Client: What is the target, and where does the binder sit?

Consultant: It is a DUF7668 domain-containing protein from Sphingomonadales, possibly just one domain of it. The site spans a face of strands, neighbouring helices and the C-terminal tail. All structures and outcomes here are computed predictions, unchecked by experiment.

Client: The target sequence is: MAEKDDAEHPIPLEWRPLLTNVAAAFVEGDFGLERGIEGVAPVDAETQEWIAESIDAYGETLAPLDPTVWERSCYSWDGANNHWRLLVDLTTVAEPVSDLVLHARLSDTDPPMLTIYAVYVP

The starting binder, a 66-residue minibinder, is: NEEEEEEVLARVLYLLRSYLADGRYADVAETMVRTVSWFLRRGEPSEALFFLDVVEERQRERLARQ

Computed backbone of the complex, before any changes:
């Protein structure tokens, strides 16, 4: 069960397949997740464009997530909005753990829903 | 929300002064401003504050490796 405190925690094993699927869609250039991923909300046009621009500006090619991304990737509880904030390090062909971060939220609902907020370099 | 937006602006100004003083961080400053602006345009100042925390943490990690 995910913690609802102010601390950062490693991404639970049960959430990793969903995040891996999102990253895999981005590897194929589907930044709007138009092919659909169960448990992931639609990505609006502005967010899709921002993600594409951020990855293009980074200048490296995304690759499927390397297992080492989970060493730094984390979640934290946002009690003001009752959701989990997720930060997932992305993999590029040249970098198992890149500077690109997927910023998403996961709802505290049954079933949970993942919403993609941004990709950026912090 | 207005309080959060004011805090975002204050933190951005503070970080810009730090990062622009060191030429190694010019790219970080530009990316930071663009990303904060994105979150503010989306009406998400709390996410902008969170992002700024991540920026500070990741820059400390990068400096520790150098």
């Amino acid at each position: 069960m995910a913690e609802k405190d102010d601390a950062e925690h490693p991404i639970p094993l049960e959430w990793r397949p969903l995040l891996t699927n999102v990253a895999a869609a981005f590897v194929e250039g589907d930044f709007g997740l138009e092919r659909g991923i169960e448990g992931v909300a639609p990505v609006d046009a502005e967010t899709q464009e921002w993600i594409a621009e951020s990855i293009d500006a980074y200048g490296e090619t995304l690759a499927p997530l390397d297992p080492t991304v989970w060493e730094r990737s984390c979640y934290s509880w946002d009690g003001a909005n009752n959701h989990w904030r997720l930060l997932v390090d992305l993999t590029t062909v040249a970098e198992p753990v890149s500077d690109l971060v997927l910023h998403a939220r996961l709802s505290d609902t049954d079933p949970p829903m993942l919403t993609i907020y941004a990709v950026y370099v912090p | 929300n207005e309080e959060e937006e004011e805090e975002v602006l204050a933190r951005v100004l503070y970080l810009l002064r730090s990062y622009l003083a060191d030429g190694r961080y010019a790219d970080v400053a530009e990316t930071m401003v663009r990303t904060v602006s994105w979150f503010l345009r989306r009406g998400e100042p709390s996410e902008a504050l969170f992002f700024l925390d991540v920026v500070e943490e990741r820059q400390r990690e990068r400096l520790a490796r150098q």

For the first candidate, how is binding affected by W38→E in the binder's second helix?

Consultant: Positively, in the prediction. Tryptophan lies against the target's E46, T47 and W50. Glutamate still meets W50, despite sitting near the like-charged E46, and the binder's F39 and R42 now reach W50 too. Removing the bulky ring may let those neighbours settle in. This becomes the current lead.

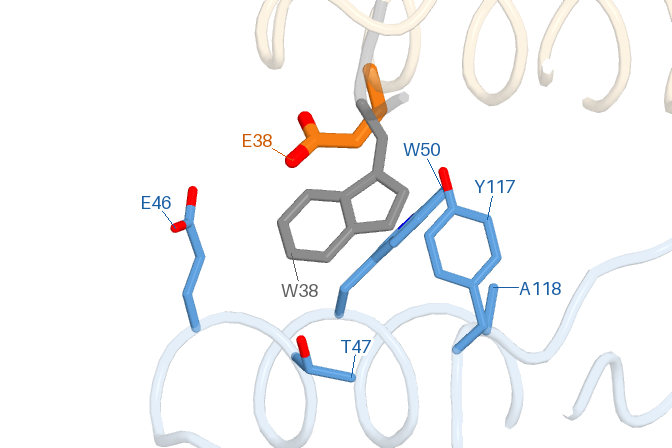
W38→E beside the target's E46, T47, W50 and Y117, with the old side chain gray, the new one orange and target residues blue. Dashes in these pictures mark polar contacts in a single prediction; the text follows the consensus of the predictions, so the two can differ.

Client: Is the effect of T35→V with E44→L on affinity positive, negative, or null?

Consultant: Negative, as modelled. In the second helix, threonine rests on the target's Y120, and valine adds W50. In the following loop, glutamate hydrogen-bonds to the target's Y117, whereas leucine finds no lasting partner. Either swap could be responsible, and neither is kept.

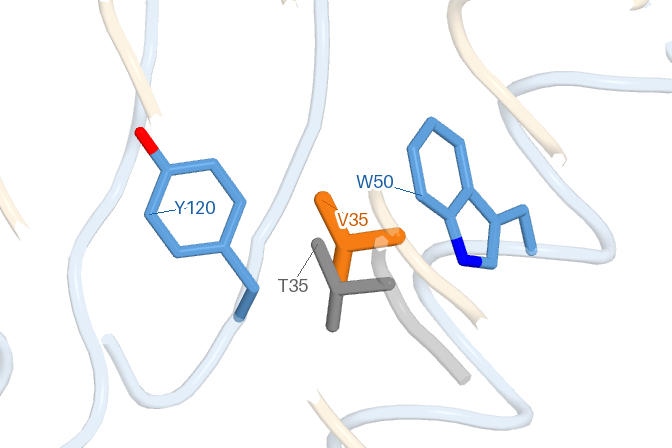
T35→V with the target's W50 and Y120.

Client: If we introduce E61→M in the third helix, should we expect the binder to improve?

Consultant: No, expect no meaningful change. A salt bridge to the target's R72 gives way to methionine lying against that arginine, while the binder's R62 picks up a bridge to the target's D99. These may offset one another. The current lead stays.

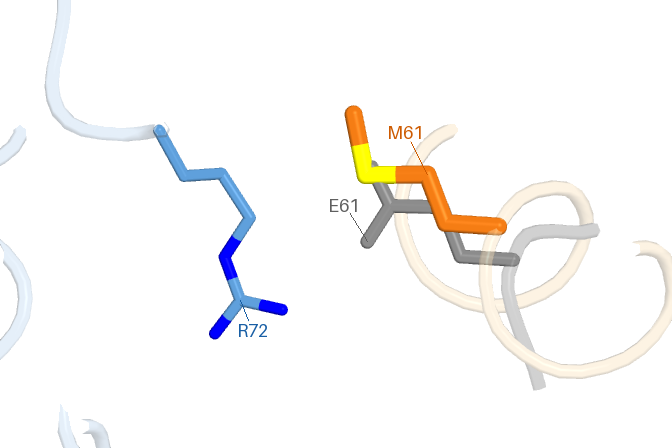
E61→M with the target's R72.

Client: How is binding affected by S46→D in the third helix?

Consultant: It isn't, really, according to the prediction. Serine only grazes the target's R85, and aspartate merely brushes R85 and N81. The position seems too peripheral here for the charge to count, so serine stays.

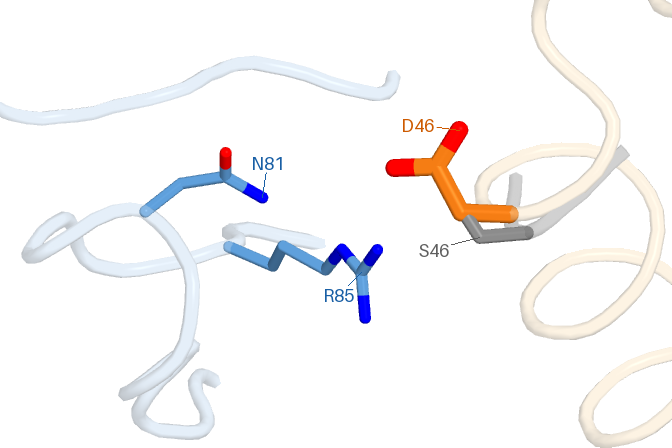
S46→D with the target's N81 and R85.

Client: Is the effect of T35→V alone positive, negative, or null?

Consultant: Strongly negative, as predicted. Valine again touches the target's W50 and Y120, and the binder's R42 stops resting on the target's E46. The contacts hardly explain so large a drop. Valine is about threonine's size, so the missing hydroxyl may matter.

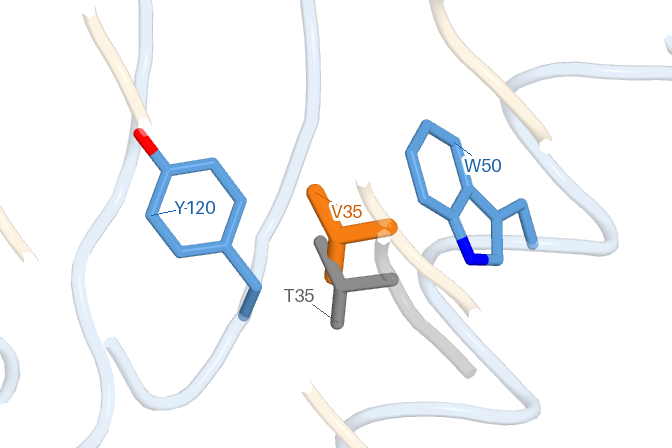
T35→V with the target's W50 and Y120.

Client: If we introduce T35→F, should we expect an improvement?

Consultant: No, expect a steep decline. The ring reaches the target's W50 as well as Y120, but the binder's T31 loses the target's V121. With valine and phenylalanine both faring badly, I infer that this spot prefers a small polar side chain to a hydrophobic one.

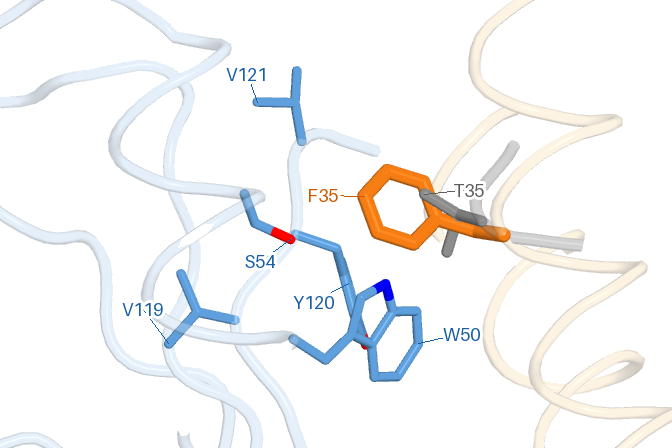
T35→F among the target's W50, S54, Y120 and V121.

Client: How is binding affected by R41→K with V55→A?

Consultant: Positively, in the model. In the second helix, arginine's salt bridge to the target's E46 disappears, and lysine has no regular partner. In the third, alanine keeps valine's contact with the target's P122, and the binder's F51 gains V121. A smaller side chain may let the target's tail nestle closer, though neither swap is isolated. Both join W38→E in the current lead.

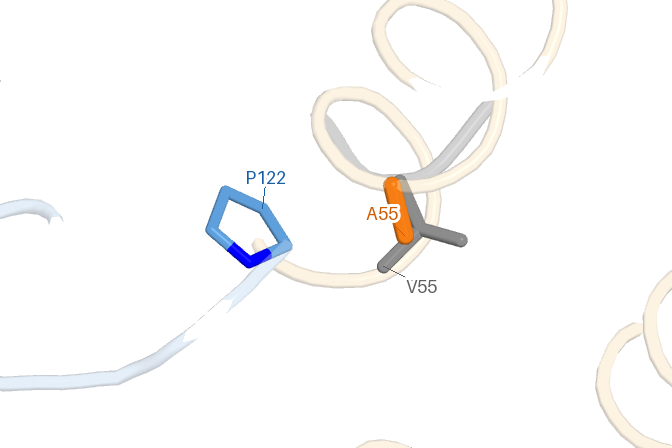
V55→A with the target's P122.

Client: Is the effect of R58→I in the third helix positive, negative, or null?

Consultant: Negative, and heavily so in the prediction. Arginine forms a salt bridge with the target's D89 and lies along R72 and P122, despite sharing R72's charge. With isoleucine, the binder cannot be placed reliably, so its contacts are unknown. Arginine's reach and charge probably help anchor the helix.

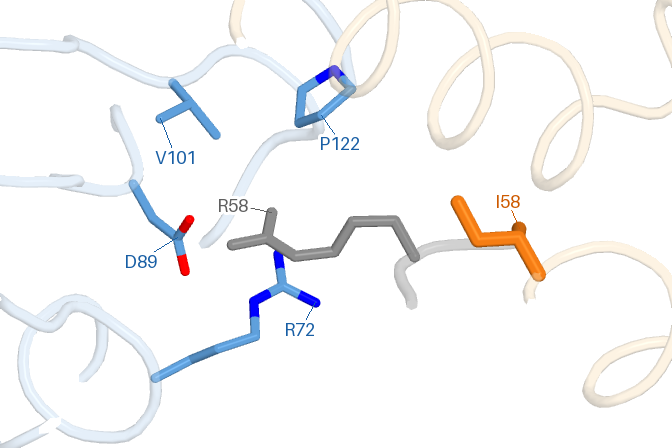
R58→I, laid onto the earlier design's pose, with the target's R72, D89, V101 and P122.

Client: If we introduce T35→V with R58→S, should we expect an improvement?

Consultant: No, expect a large decline. Serine loses the target's D89 and R72 and scarcely reaches P122, valine adds W50 to Y120, and the binder shifts position. Valine is already costly alone, so serine's share is uncertain.

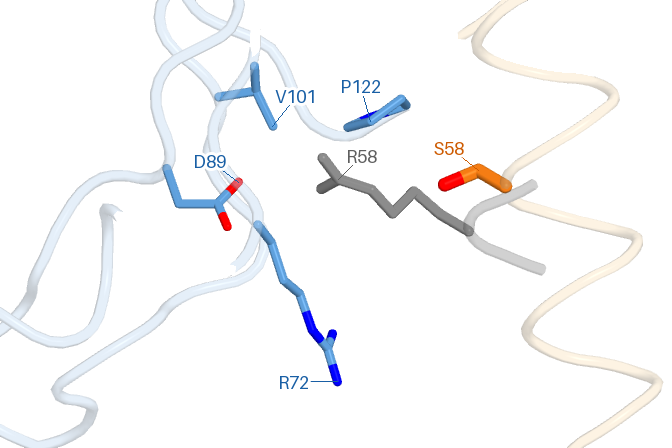
R58→S with the target's R72, D89, V101 and P122.

Client: How is binding affected by F39→V in the second helix?

Consultant: Hardly at all, by prediction. Phenylalanine sits against the target's W50, Y117 and Y120, while valine only skims the first two. The binder's R42 trades its bridge to the target's E46 for a hydrogen bond to T47, and the binder's E44 pairs with the target's R105. Those contacts may compensate. A well-surrounded ring isn't necessarily essential, though the current lead keeps it.

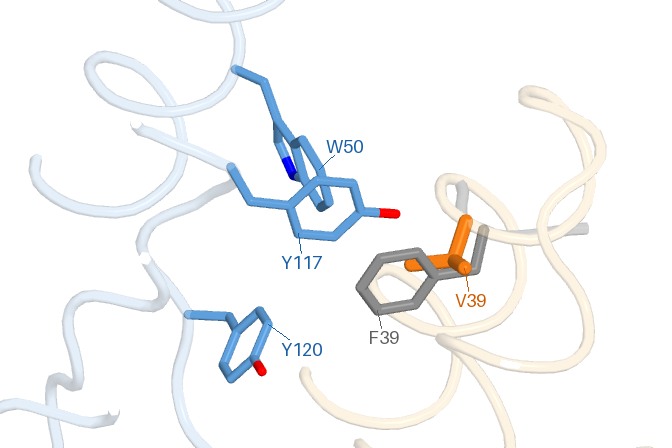
F39→V with the target's W50, Y117 and Y120.

Client: Is the effect of T35→V with S46→D positive, negative, or null?

Consultant: Very negative, as computed. Unlike serine, aspartate now hydrogen-bonds to the target's N81 and pairs with R85, albeit near the like-charged D78. Valine again spans the target's W50 and Y120, and the binder's F39 loses both. Given the earlier single swaps, valine is the likelier cause.

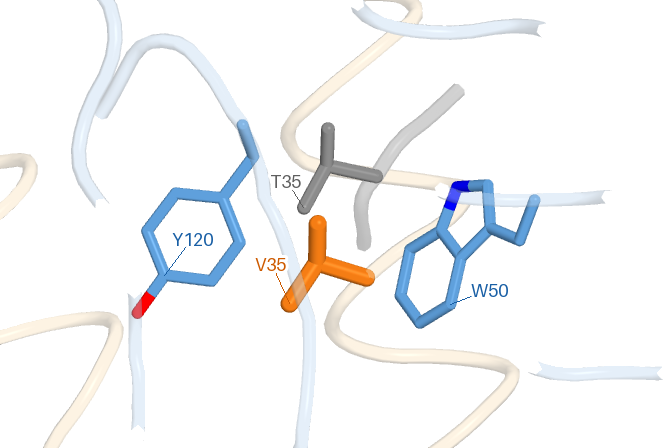
T35→V with the target's W50 and Y120.

Client: If we introduce T35→V with E57→R, should we expect an improvement?

Consultant: No, expect a sharp decline. In the third helix, arginine forms a salt bridge to the target's E8, where glutamate has no stable contact. But valine again meets the target's W50 and Y120 while the binder's F39 leaves them. The new ion pair doesn't appear to offset that swap.

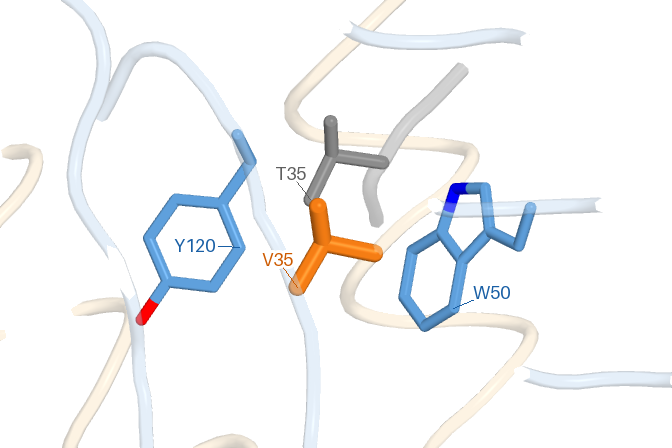
T35→V with the target's W50 and Y120.

Client: How is binding affected by E38→R with E47→K?

Consultant: Negatively, the prediction says. Arginine keeps the target's W50 and replaces an unfavourable neighbour, E46, with a salt bridge to E53. In the third helix, lysine keeps the target's Y117 but gives up glutamate's bridges to R85 and R105. I suspect the positive charge beside those arginines, although the swaps aren't separated.

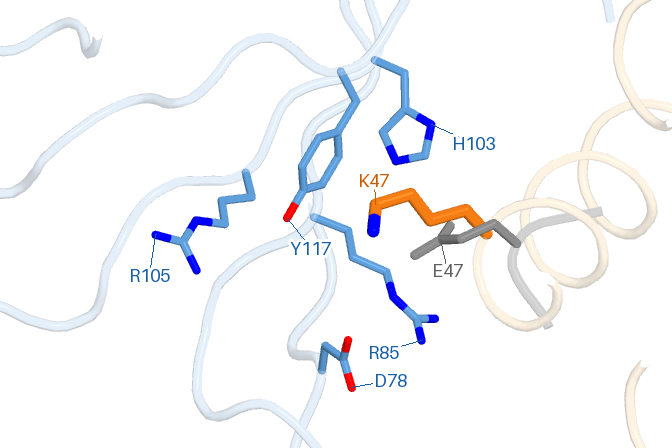
E47→K with the target's D78, R85, H103, R105 and Y117.

Client: Is the effect of A55→W positive, negative, or null?

Consultant: Negative, as modelled. Tryptophan touches only the target's P122, just as alanine does. Elsewhere some hydrogen bonds form, but the binder's T31 and F39 lose the target's V121 and Y117, respectively. The extra bulk may nudge the interface out of its fit.

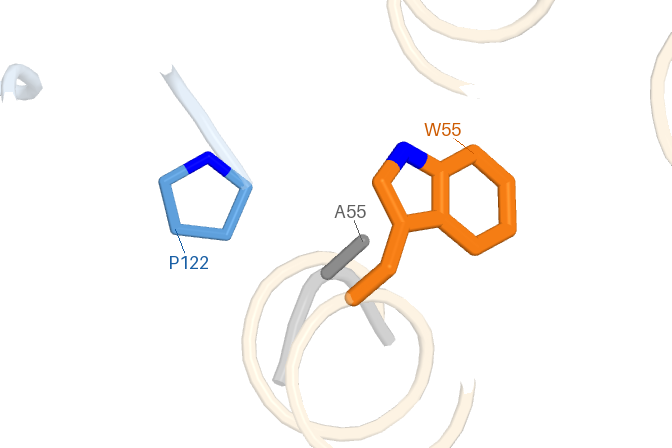
A55→W with the target's P122.

Client: If we introduce E38→D with F50→L, should we expect an improvement?

Consultant: No, expect a major decline. Aspartate stays on the target's W50 and adds a hydrogen bond to it. In the third helix, phenylalanine covers the target's R85, L87 and H103, while leucine reaches only R85. Lost coverage of the strands is a plausible cause, but aspartate could contribute.

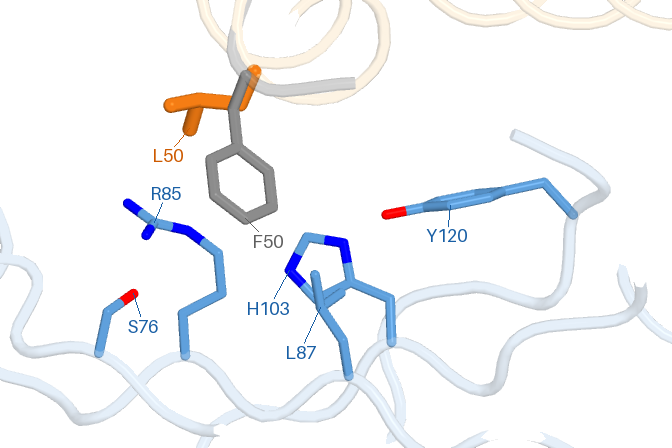
F50→L with the target's R85, L87, H103 and Y120.

Client: How is binding affected by F51→I in the third helix?

Consultant: Very negatively, in the prediction. Phenylalanine lies across the target's Y120, V121 and P122. Isoleucine keeps Y120 and gains H103 but lets go of the other two, and contacts rearrange elsewhere. A branched hydrophobic side chain seems a poor substitute for the broad ring.

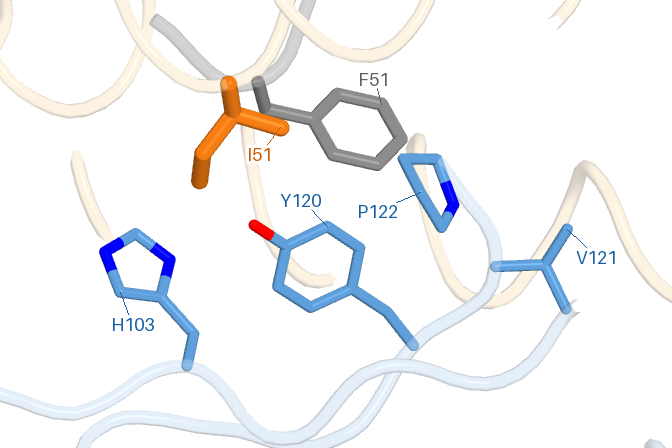
F51→I with the target's H103, Y120, V121 and P122.

Client: Is the effect of A55→I with R58→Y positive, negative, or null?

Consultant: Markedly negative, as computed. Both positions still touch the target's P122. Tyrosine hydrogen-bonds to the target's D99 but gives up D89 and R72, and the binder's F51 loses the target's V121. The missing salt bridge and the added bulk at 55 could each contribute.

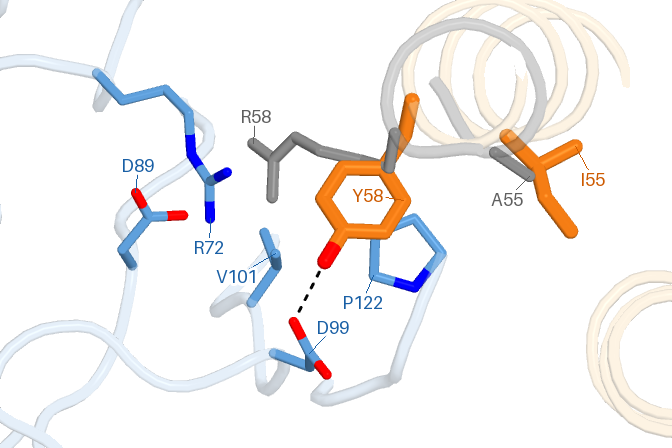
R58→Y and A55→I with the target's R72, D89, D99 and P122.

Client: If we introduce F51→H, should we expect an improvement?

Consultant: No, expect a large drop. Histidine retains the target's Y120 and P122 but misses V121, and the binder's R42 parts from the target's E46. Taken with isoleucine, this suggests the position needs both a flat ring and hydrophobic character.

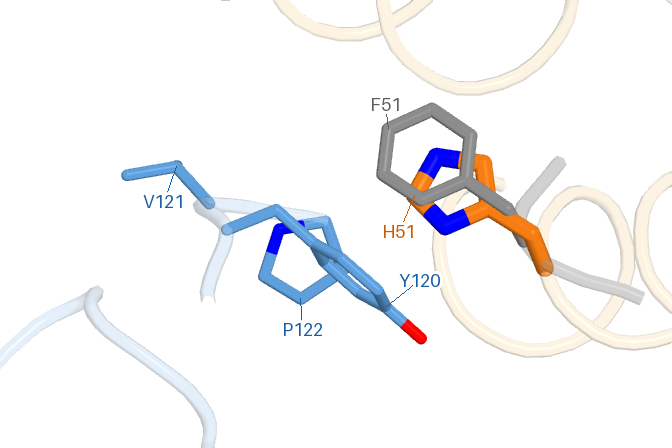
F51→H with the target's Y120, V121 and P122.

Client: Which design comes out best overall?

Consultant: The seventh candidate, carrying W38→E, R41→K and V55→A. It is predicted to bind far better than the starting binder, and its interface is modelled with confidence.

Its sequence is: NEEEEEEVLARVLYLLRSYLADGRYADVAETMVRTVSEFLKRGEPSEALFFLDVAEERQRERLARQ

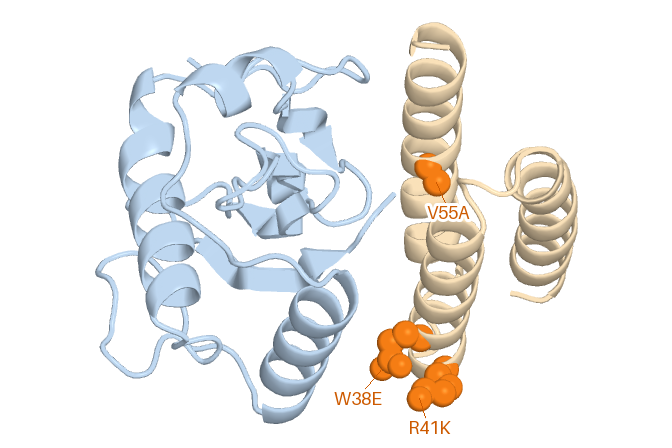
The whole final complex, with the target pale blue, the binder pale orange and the side chains that differ from the start as orange spheres.

Client: What does this target want from a binder?

Consultant: The predictions favor phenylalanine at binder position 51, across the target's Y120 to P122; arginine at 58, reaching the target's D89; and small, polar threonine at 35, against the target's Y120. Beside the target's W50, they prefer glutamate to tryptophan at 38.

With less certainty, because the evidence comes from paired swaps, they favor phenylalanine at 50 over the target's L87 and H103, glutamate at 47 facing the target's R85 and R105, and alanine at 55 against the target's P122. Binder positions 39, 46 and 61 tolerate the single swaps tried.

The predictions argue against hydrophobic replacements at 35, bulk at 55, removing the charge at 58, and a branched or polar side chain at 51. An extra contact alone is no reason to expect tighter binding.